Scientist: This site on a DUF1934 domain-containing protein from Candidatus Epulonipiscium is mostly β-strand, with oily and aromatic side chains amid polar ones. How does a nanobody cover the former without burying the latter unpaired?

The target is: MDNIKLHIKEIQSYEDFQNETKYTVNAKMGKKDKTVFIRYEHEGIKVNIKVKNEKIEISQEENGISKNILIFIENKPWQYRLYTEVGNIDIKISTQKIEYSYEPLHLYLKYDVLMNEKKISTNEYHYNLDL

The starting nanobody is: QVQLVESGGRLVQTGGSLRLSCAASGDTLRITLYGWFRQAPGKEREFVAAIIARGAATYYADSVAGRFTISRDNAKNTVALQMNSLKPEDTAIYYCAADGGGLFGLFNFYWGQGTQVTVSS

This is the structural model for those sequences.
């Protein structure tokens, strides 16, 4: 796995406002067969991204505890039940667009987040090498 | 950190009305959404209503739509739930929630300690 720097831009759009956040992380990247792995840590959370074919899997780990694995496939909604210590929350992620290249590394992800079948936000992630 | 304190839960008769309040304090500027959830004895906590922290969009569970109204007062850092036409099945502990923002749009809720609502026949 190679050490790289990633520039990450997050855009969260709600019905009547938008947040944009940019940051750089030290990441590790590897490729095995046709699967690309990207790993980094941000604000105490370990993020693992797996890109295979037209599917993106993202998992998160905090304090040694794994969180849900998020699945992104263009035009395929994916339903989650988030288990918390105080209750369960049902969400759906509906992927609008995936753009991906390996050389140079670039990943764009756009999706809707729904709670109780109602769209709460549209999120965008831009991953680019930081040169 | 965000602290949430609910109030207003009490015993009411079927068909009655009740208003719950939630006071938010701490790092509230990063909150994107406030909500109410409820948990009846022996059941999982379920979504009731949510409101965008900056804006007017509101969301309701089908079981309460048209009967409950969520509102927000940003100047007082409070969130309210007006509950009308109450039914016995609305009996539950009601929890205020605030989403502090999770990576990839996963909710990261802060929770209050809850306020009991009991609807008698």
């Amino acid at each position: 796995m190679d050490n790289i720097k990633l520039h990450i831009k997050e855009i969260q759009s709600y019905e009547d406002f938008q947040n944009e956040t940019k940051y750089t992380v030290n990441a590790k990247m590897g490729k095995k067969d046709k699967t690309v792995f990207i790993r980094y840590e941000h604000e105490g959370i370990k993020v693992n991204i797996k890109v295979k074919n037209e599917k993106i899997e993202i998992s998160q780990e905090e304090n040694g505890i794994s969180k849900n694995i998020l699945i992104f496939i263009e035009n395929k909604p994916w339903q989650y039940r988030l288990y918390t210590e105080v209750g369960n929350i049902d969400i759906k992620i509906s992927t609008q667009k995936i753009e991906y290249s390996y050389e140079p590394l670039h990943l764009y992800l756009k999706y809707d987040v729904l709670m109780n079948e109602k769209k709460i936000s549209t999120n965008e992630y831009h991953y680019n090498l930081d040169l | 950190q965000v602290q949430l304190v609910e109030s207003g839960g009490r015993l009411v008769q079927t068909g009655g009305s009740l208003r719950l309040s939630c006071a938010a304090s701490g790092d509230t500027l990063r909150i994107t959404l406030y909500g109410w959830f409820r948990q009846a004895p022996g059941k999982e906590r379920e979504f009731v209503a949510a409101i965008i922290a900056r804006g007017a969009a509101t969301y309701y569970a089908d079981s309460v739509a048209g009967r409950f109204t969520i509102s927000r007062d940003n100047a007082k850092n409070t969130v309210a739930l007006q509950m009308n036409s109450l039914k016995p099945e609305d009996t539950a502990i009601y929890y205020c929630a605030a989403d502090g923002g999770g990576l990839f749009g996963l909710f990261n809720f802060y929770w209050g300690q809850g306020t009991q609502v009991t609807v008698s026949s």

Colleague: We can judge from models, though the structures and the direction of each binding change are computed, with no measurement to confirm them. Numbering is sequential along each chain, not an antibody scheme.

Scientist: Mutations are always in the binder. What about histidine in place of Ala57, which rests on target Glu15 from CDR2?

Colleague: That is predicted to strengthen binding, so it becomes the working design. His57 keeps that contact, and its backbone hydrogen-bonds to target Asp16, probably securing this loop.

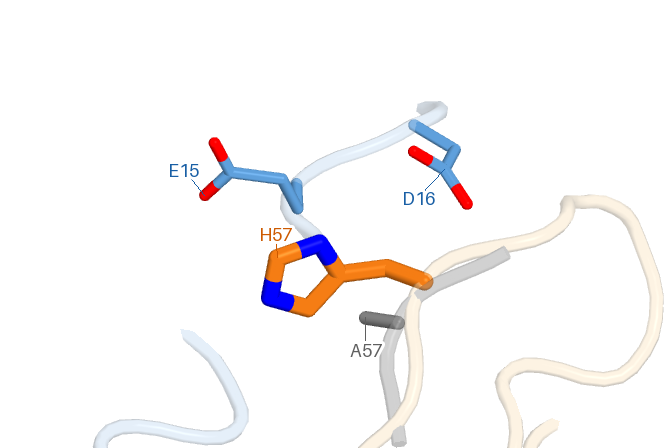
Histidine in place of Ala57 near Glu15 and Asp16, with the old side chain gray, the new orange and target residues blue. Each close-up shows one of several predicted models, with close polar atoms joined by dashes; the text follows the consensus of the predictions, so the two can differ.

Scientist: And isoleucine in place of Gly105, in CDR3, which grazes target Gln12, Tyr111, Val113, Asn123 and Tyr125?

Colleague: Predicted binding is much weaker. Ile105 lies against target Leu70, which binder Phe104 loses. The added bulk seems to displace the loop.

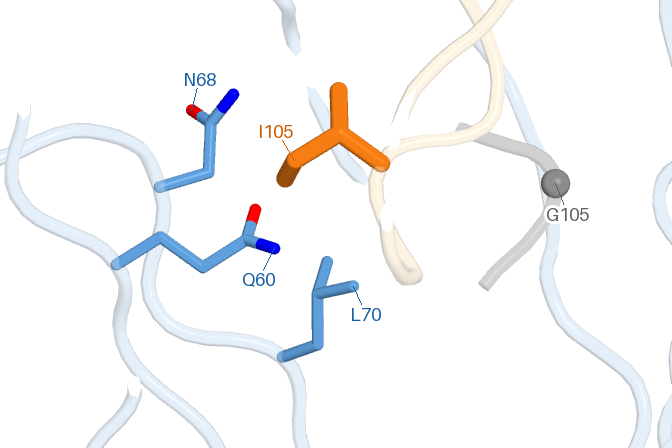
Isoleucine in place of Gly105, with the old binder overlaid on the new pose, near target Gln60, Asn68 and Leu70.

Scientist: Leucine in place of Phe107? That CDR3 ring covers target Leu82, Ile91, Val113, Met115 and Ile120.

Colleague: The mutation is predicted to diminish binding. Leu107 reaches only Ile91 and Met115, perhaps giving up hydrophobic coverage with nothing in return.

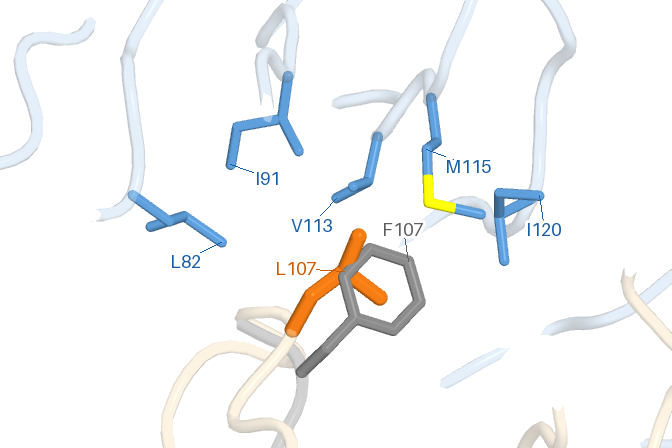
Leucine in place of Phe107, with target Leu82, Ile91, Val113, Met115 and Ile120.

Scientist: Take alanine in place of Ile52, valine in place of Phe104 and tryptophan in place of Phe109. On the target, Ile52 touches Glu15 and Phe17, and Phe109 touches Ile89. Phe104 sits among Val47, Ile58, Gln60, Leu70 and Tyr125, its backbone hydrogen-bonded to Tyr111 and Tyr125.

Colleague: Together they are predicted to weaken binding greatly. Ala52 hardly reaches Phe17, Val104 retains only Ile58, and Trp109 shifts to Met115. Lost packing is plausible, though no mutation is isolated.

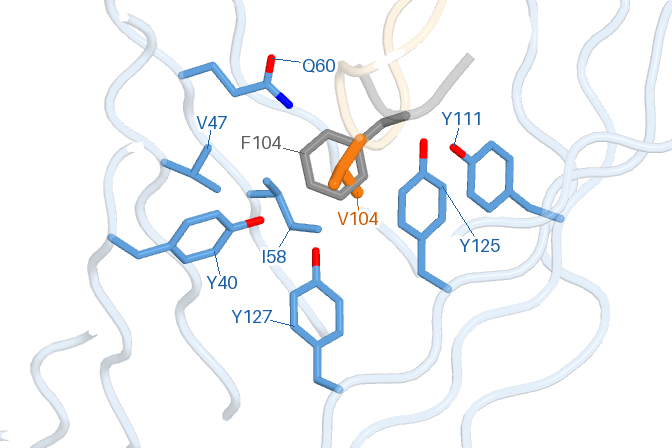
Valine in place of Phe104, with target Val47, Ile58, Gln60 and Tyr125.

Scientist: What of alanine in place of Thr32, a CDR1 residue hydrogen-bonded to target Tyr14, with valine in place of Leu103, which leans on target Ile45?

Colleague: Predicted binding is far weaker. Ala32 loses the bond. Val103 keeps Ile45 and adds target Gln60, but binder Phe104 slips off Gln60 and Leu70. Either disturbance could matter.

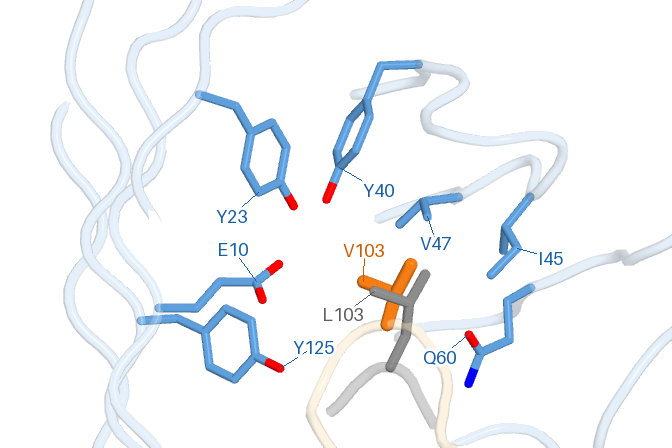
Valine in place of Leu103, with target Ile45, Val47 and Gln60.

Scientist: Suppose CDR3 has leucine in place of Phe104, arginine in place of Gly105 and leucine in place of Phe107, altering both rings in their hydrophobic patches and the glycine between.

Colleague: This variant is predicted to diminish binding sharply. On the target, Leu104 keeps Ile58 and Tyr125 without the backbone bonds, Arg105 meets Gln12, and Leu107 holds only Ile91. The loop probably fits less snugly.

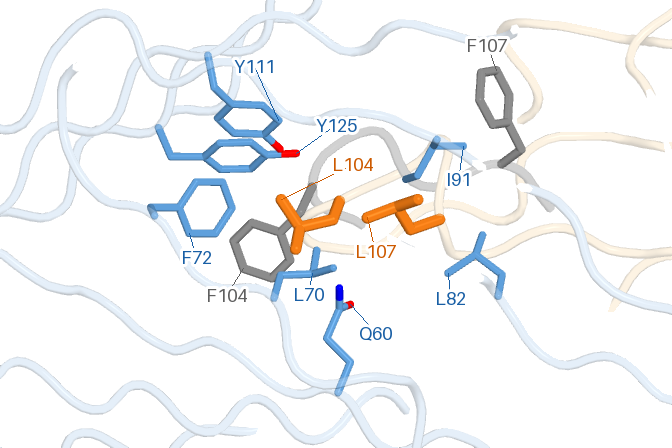
Leucine in place of both Phe104 and Phe107, with target Leu70, Leu82, Ile91 and Tyr125.

Scientist: How about valine in place of Thr32, asparagine in place of Leu103 and proline in place of Phe107? The originals touch target Tyr14, Ile45 and the patch around Ile91, respectively.

Colleague: The combination is predicted to boost binding and becomes the working design. Val32 spans target Tyr14 and Phe17, Asn103 hydrogen-bonds to target Gln60, and Pro107 covers target Leu82 and Ile91. Proline may offset its smaller surface by stiffening the loop, which leucine cannot, but the credit is shared.

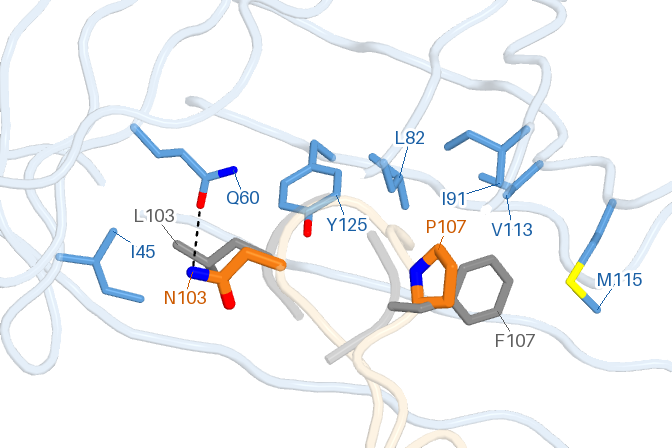
Proline in place of Phe107 and asparagine in place of Leu103, with target Ile45, Gln60, Leu82 and Ile91.

Scientist: Then tyrosine in place of Val32, alanine in place of Gly55 and leucine in place of Phe104? Val32 has its aromatic partners, Gly55 skims target Asp16, and Phe104 occupies the Ile58 pocket.

Colleague: Predicted binding is much weaker, and the model finds no reliable placement, so contacts cannot explain why.

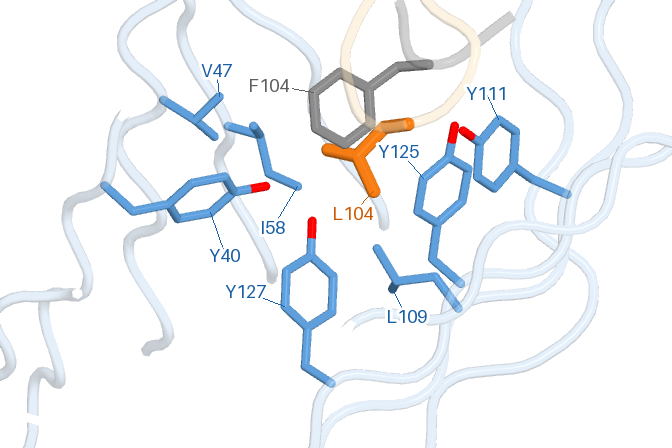
Leucine in place of Phe104, with target Val47, Ile58, Tyr111 and Tyr125.

Scientist: Consider threonine in place of Gly105, close to target Val113, and tryptophan in place of Phe109, now on target Ile89 and Met115.

Colleague: They are predicted to weaken binding severely. Thr105 makes only glancing contact, Trp109 loses Ile89, and binder Asn103 loses its bond to Gln60. Extra bulk may again unsettle CDR3.

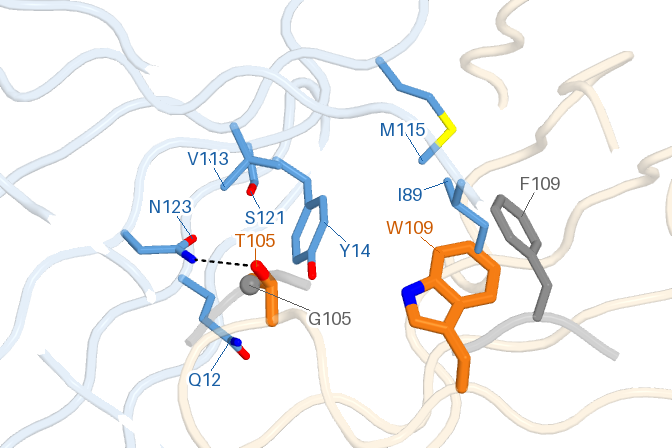
Threonine in place of Gly105 and tryptophan in place of Phe109, with target Ile89, Val113 and Met115.

Scientist: What about aspartate in place of Tyr59, tyrosine in place of Phe104 and arginine in place of Leu106? These cover target Ile120, the Ile58 pocket, and Leu70 with Ile91, respectively.

Colleague: Predicted binding is far weaker. Yet Asp59 pairs with target Lys118, Tyr104 hydrogen-bonds to target Tyr40 and Tyr127, and Arg106 to target Gln60. Those bonds may not repay the cost of stripping water from polar groups, and binder Glu44 loses its salt bridge to target Arg81.

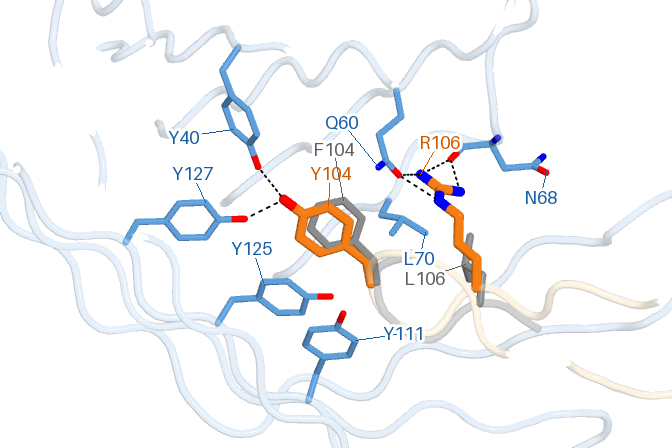
Tyrosine in place of Phe104 and arginine in place of Leu106, with target Tyr40, Gln60, Leu70 and Tyr127.

Scientist: In CDR2, what of leucine in place of Ile52, currently against target Tyr14 and Phe17, and asparagine in place of Ala56, whose backbone bonds to target Asp16?

Colleague: Predicted binding is stronger, and both mutations join the working design. Leu52 additionally touches target Glu15 and Asp16, while Asn56 preserves the backbone bond. Leucine's shape may suit this turn, though its effect is not isolated.

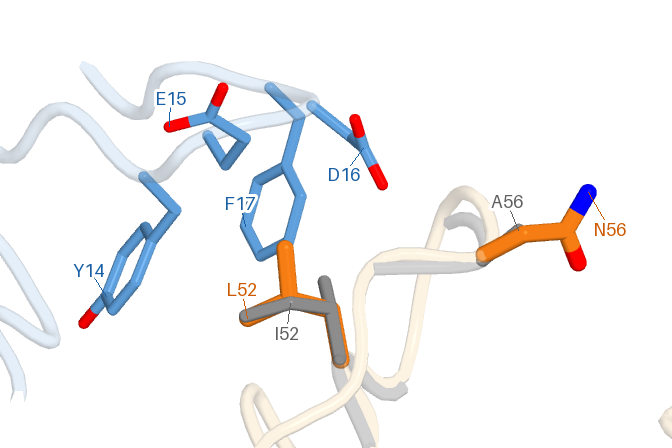
Leucine in place of Ile52 and asparagine in place of Ala56, with target Tyr14, Glu15, Asp16 and Phe17.

Scientist: And isoleucine in place of Leu106, which lies on target Leu70 and Ile91?

Colleague: Predicted binding is essentially unchanged, so Leu106 stays. Ile106 also reaches target Leu82 and Ile93, but binder Tyr59 leaves target Lys118. The patch apparently accepts either isomer.

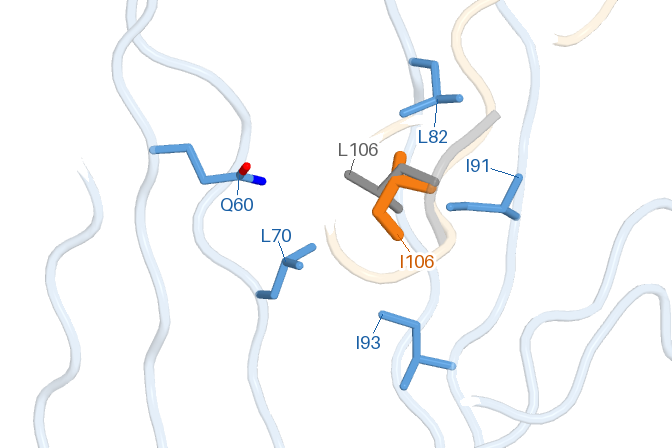
Isoleucine in place of Leu106, with target Leu70, Leu82, Ile91 and Ile93.

Scientist: Take tyrosine in place of Leu33, which brushes target Met115 and Ile120, with arginine in place of Asn56, backbone-bonded to target Asp16.

Colleague: The pair is predicted to diminish binding. Arg56 keeps that bond. Tyr33 contacts target Tyr14 and Ile120, but binder Tyr59 loses Lys118 and Ile120, suggesting the tyrosines compete for space.

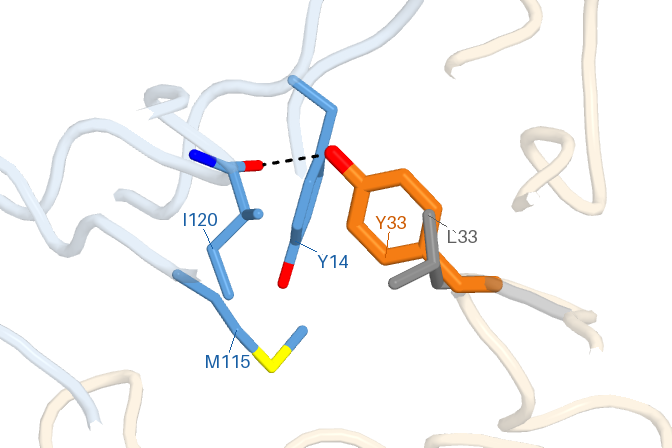
Tyrosine in place of Leu33, with target Tyr14, Met115 and Ile120.

Scientist: What does asparagine do in place of Val32, beside target Tyr14 and Phe17?

Colleague: Predicted binding is about the same, and Val32 remains. Asn32 gives up Phe17 but hydrogen-bonds to target Tyr14 and Asn19, seemingly an even trade.

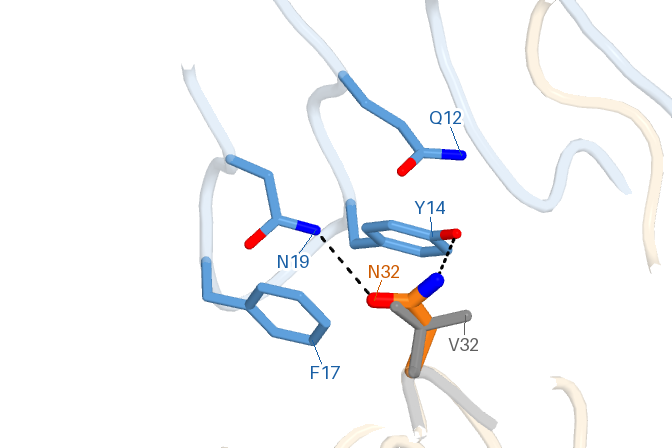
Asparagine in place of Val32, with target Tyr14, Phe17 and Asn19.

Scientist: Glutamate in place of Gly102, a CDR3 residue just within reach of target Gln12?

Colleague: It is predicted to weaken binding. Glu102 still only grazes Gln12, so the contacts offer no explanation. An unpaired charge or lost flexibility might be responsible.

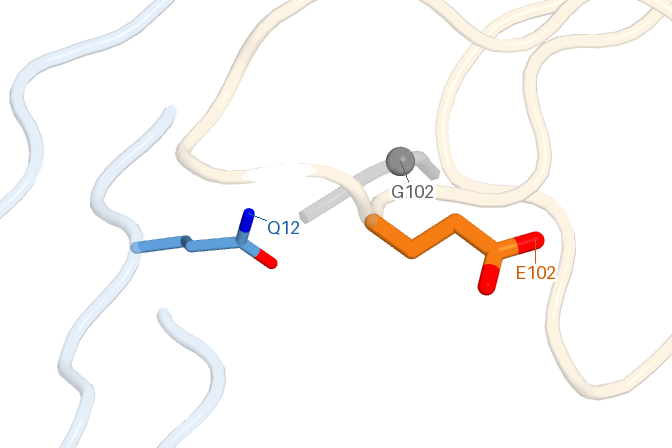
Glutamate in place of Gly102, with target Gln12.

Scientist: Consider arginine in place of Tyr59, tyrosine in place of Phe104 and leucine in place of Pro107. The originals cover target Lys118 and Ile120, the Ile58 pocket, and Leu82 with Ile91.

Colleague: Predicted binding is much weaker. The modelled complex is too uncertain to support a structural reason.

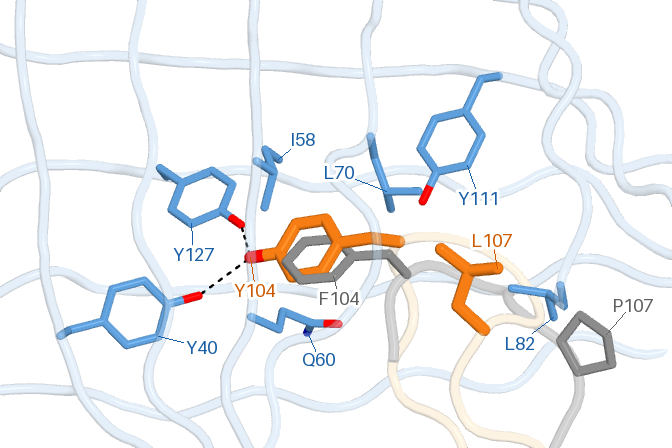
Tyrosine in place of Phe104 and leucine in place of Pro107, with target Tyr40, Ile58, Leu70 and Leu82.

Scientist: How about leucine in place of Val32 and aspartate in place of Arg54? Both originals touch target Phe17, and Arg54 hydrogen-bonds to target Asn19.

Colleague: That is predicted to diminish binding greatly. Leu32 scarcely meets Tyr14, Asp54 has no stable partner, and binder Leu52 loses most of its packing. The target's nearby Glu15 and Asp16 may repel the aspartate.

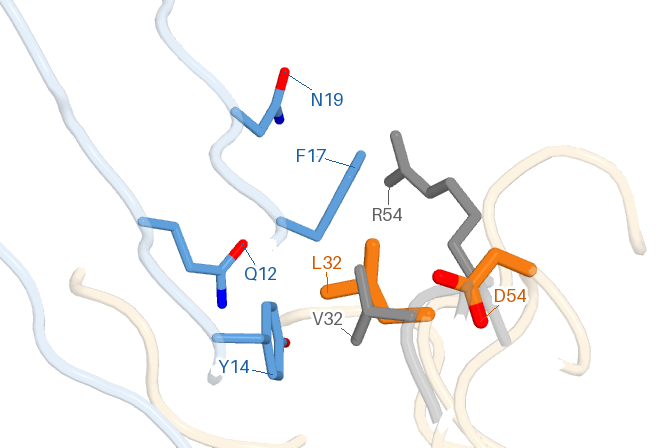
Leucine in place of Val32 and aspartate in place of Arg54, with target Tyr14, Phe17 and Asn19.

Scientist: And threonine in place of Val32 with asparagine in place of Leu52, both of which lie against target Tyr14 and Phe17?

Colleague: Predicted binding is far weaker. Thr32 keeps both partners, but Asn52 makes no lasting contact and binder Arg54 loses Phe17 and Asn19. That points toward position 52, without proving it.

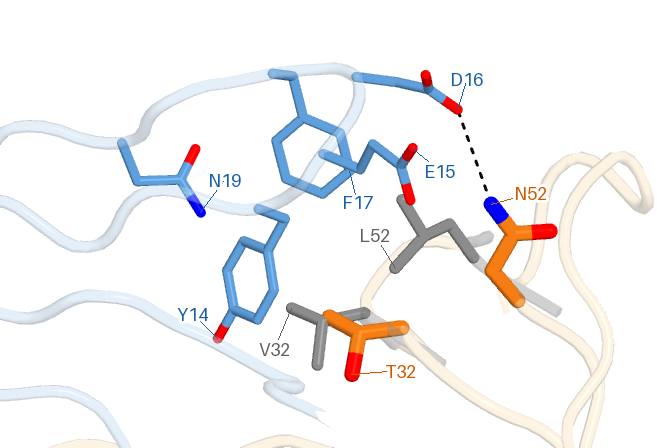
Asparagine in place of Leu52 and threonine in place of Val32, with target Tyr14, Glu15, Asp16 and Phe17.

Scientist: Which design comes out best?

Colleague: The working design, carrying Val32, Leu52, Asn56, His57, Asn103 and Pro107. Its predicted binding is far stronger than the starting nanobody's, with a confidently modelled interface.

Its sequence is: QVQLVESGGRLVQTGGSLRLSCAASGDTLRIVLYGWFRQAPGKEREFVAAILARGNHTYYADSVAGRFTISRDNAKNTVALQMNSLKPEDTAIYYCAADGGGNFGLPNFYWGQGTQVTVSS

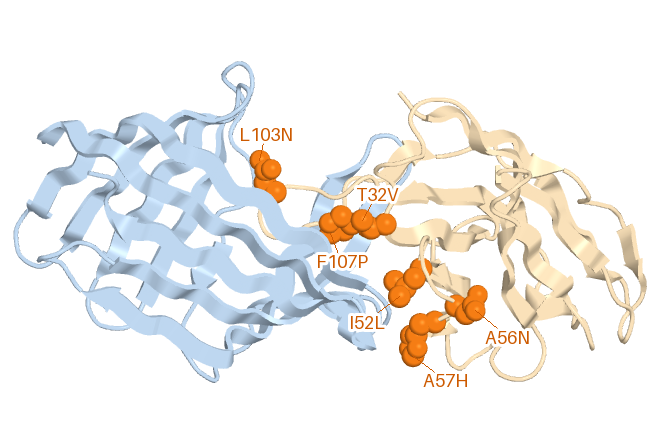
The final complex, with the target pale blue, the binder pale orange and side chains that differ from the start as orange spheres.

Scientist: So what does this target want?

Colleague: The predictions favor a compact, largely hydrophobic CDR3: Phe104 in the target's Ile58 pocket, glycine at 102 and 105, leucine or isoleucine at 106, and Phe109 on target Ile89 and Met115. Asn103 and Pro107 do well alongside Val32. Every variant replacing Phe104 fares poorly, though each carries other mutations.

Around target Tyr14 to Asn19, they favor binder Leu52, Arg54, valine or asparagine at 32, and backbone hydrogen bonds from Asn56 and His57. Binder Tyr59 covers target Ile120, while the framework supplies packing through Phe47 and Trp111, and salt bridges from Glu44 and Asp62 to target Arg81 and Lys118.

They disfavor bulk at the CDR3 glycines, acidic residues without partners, and polar groups on the oily patches. Added contacts appear to help little when neighboring residues lose theirs.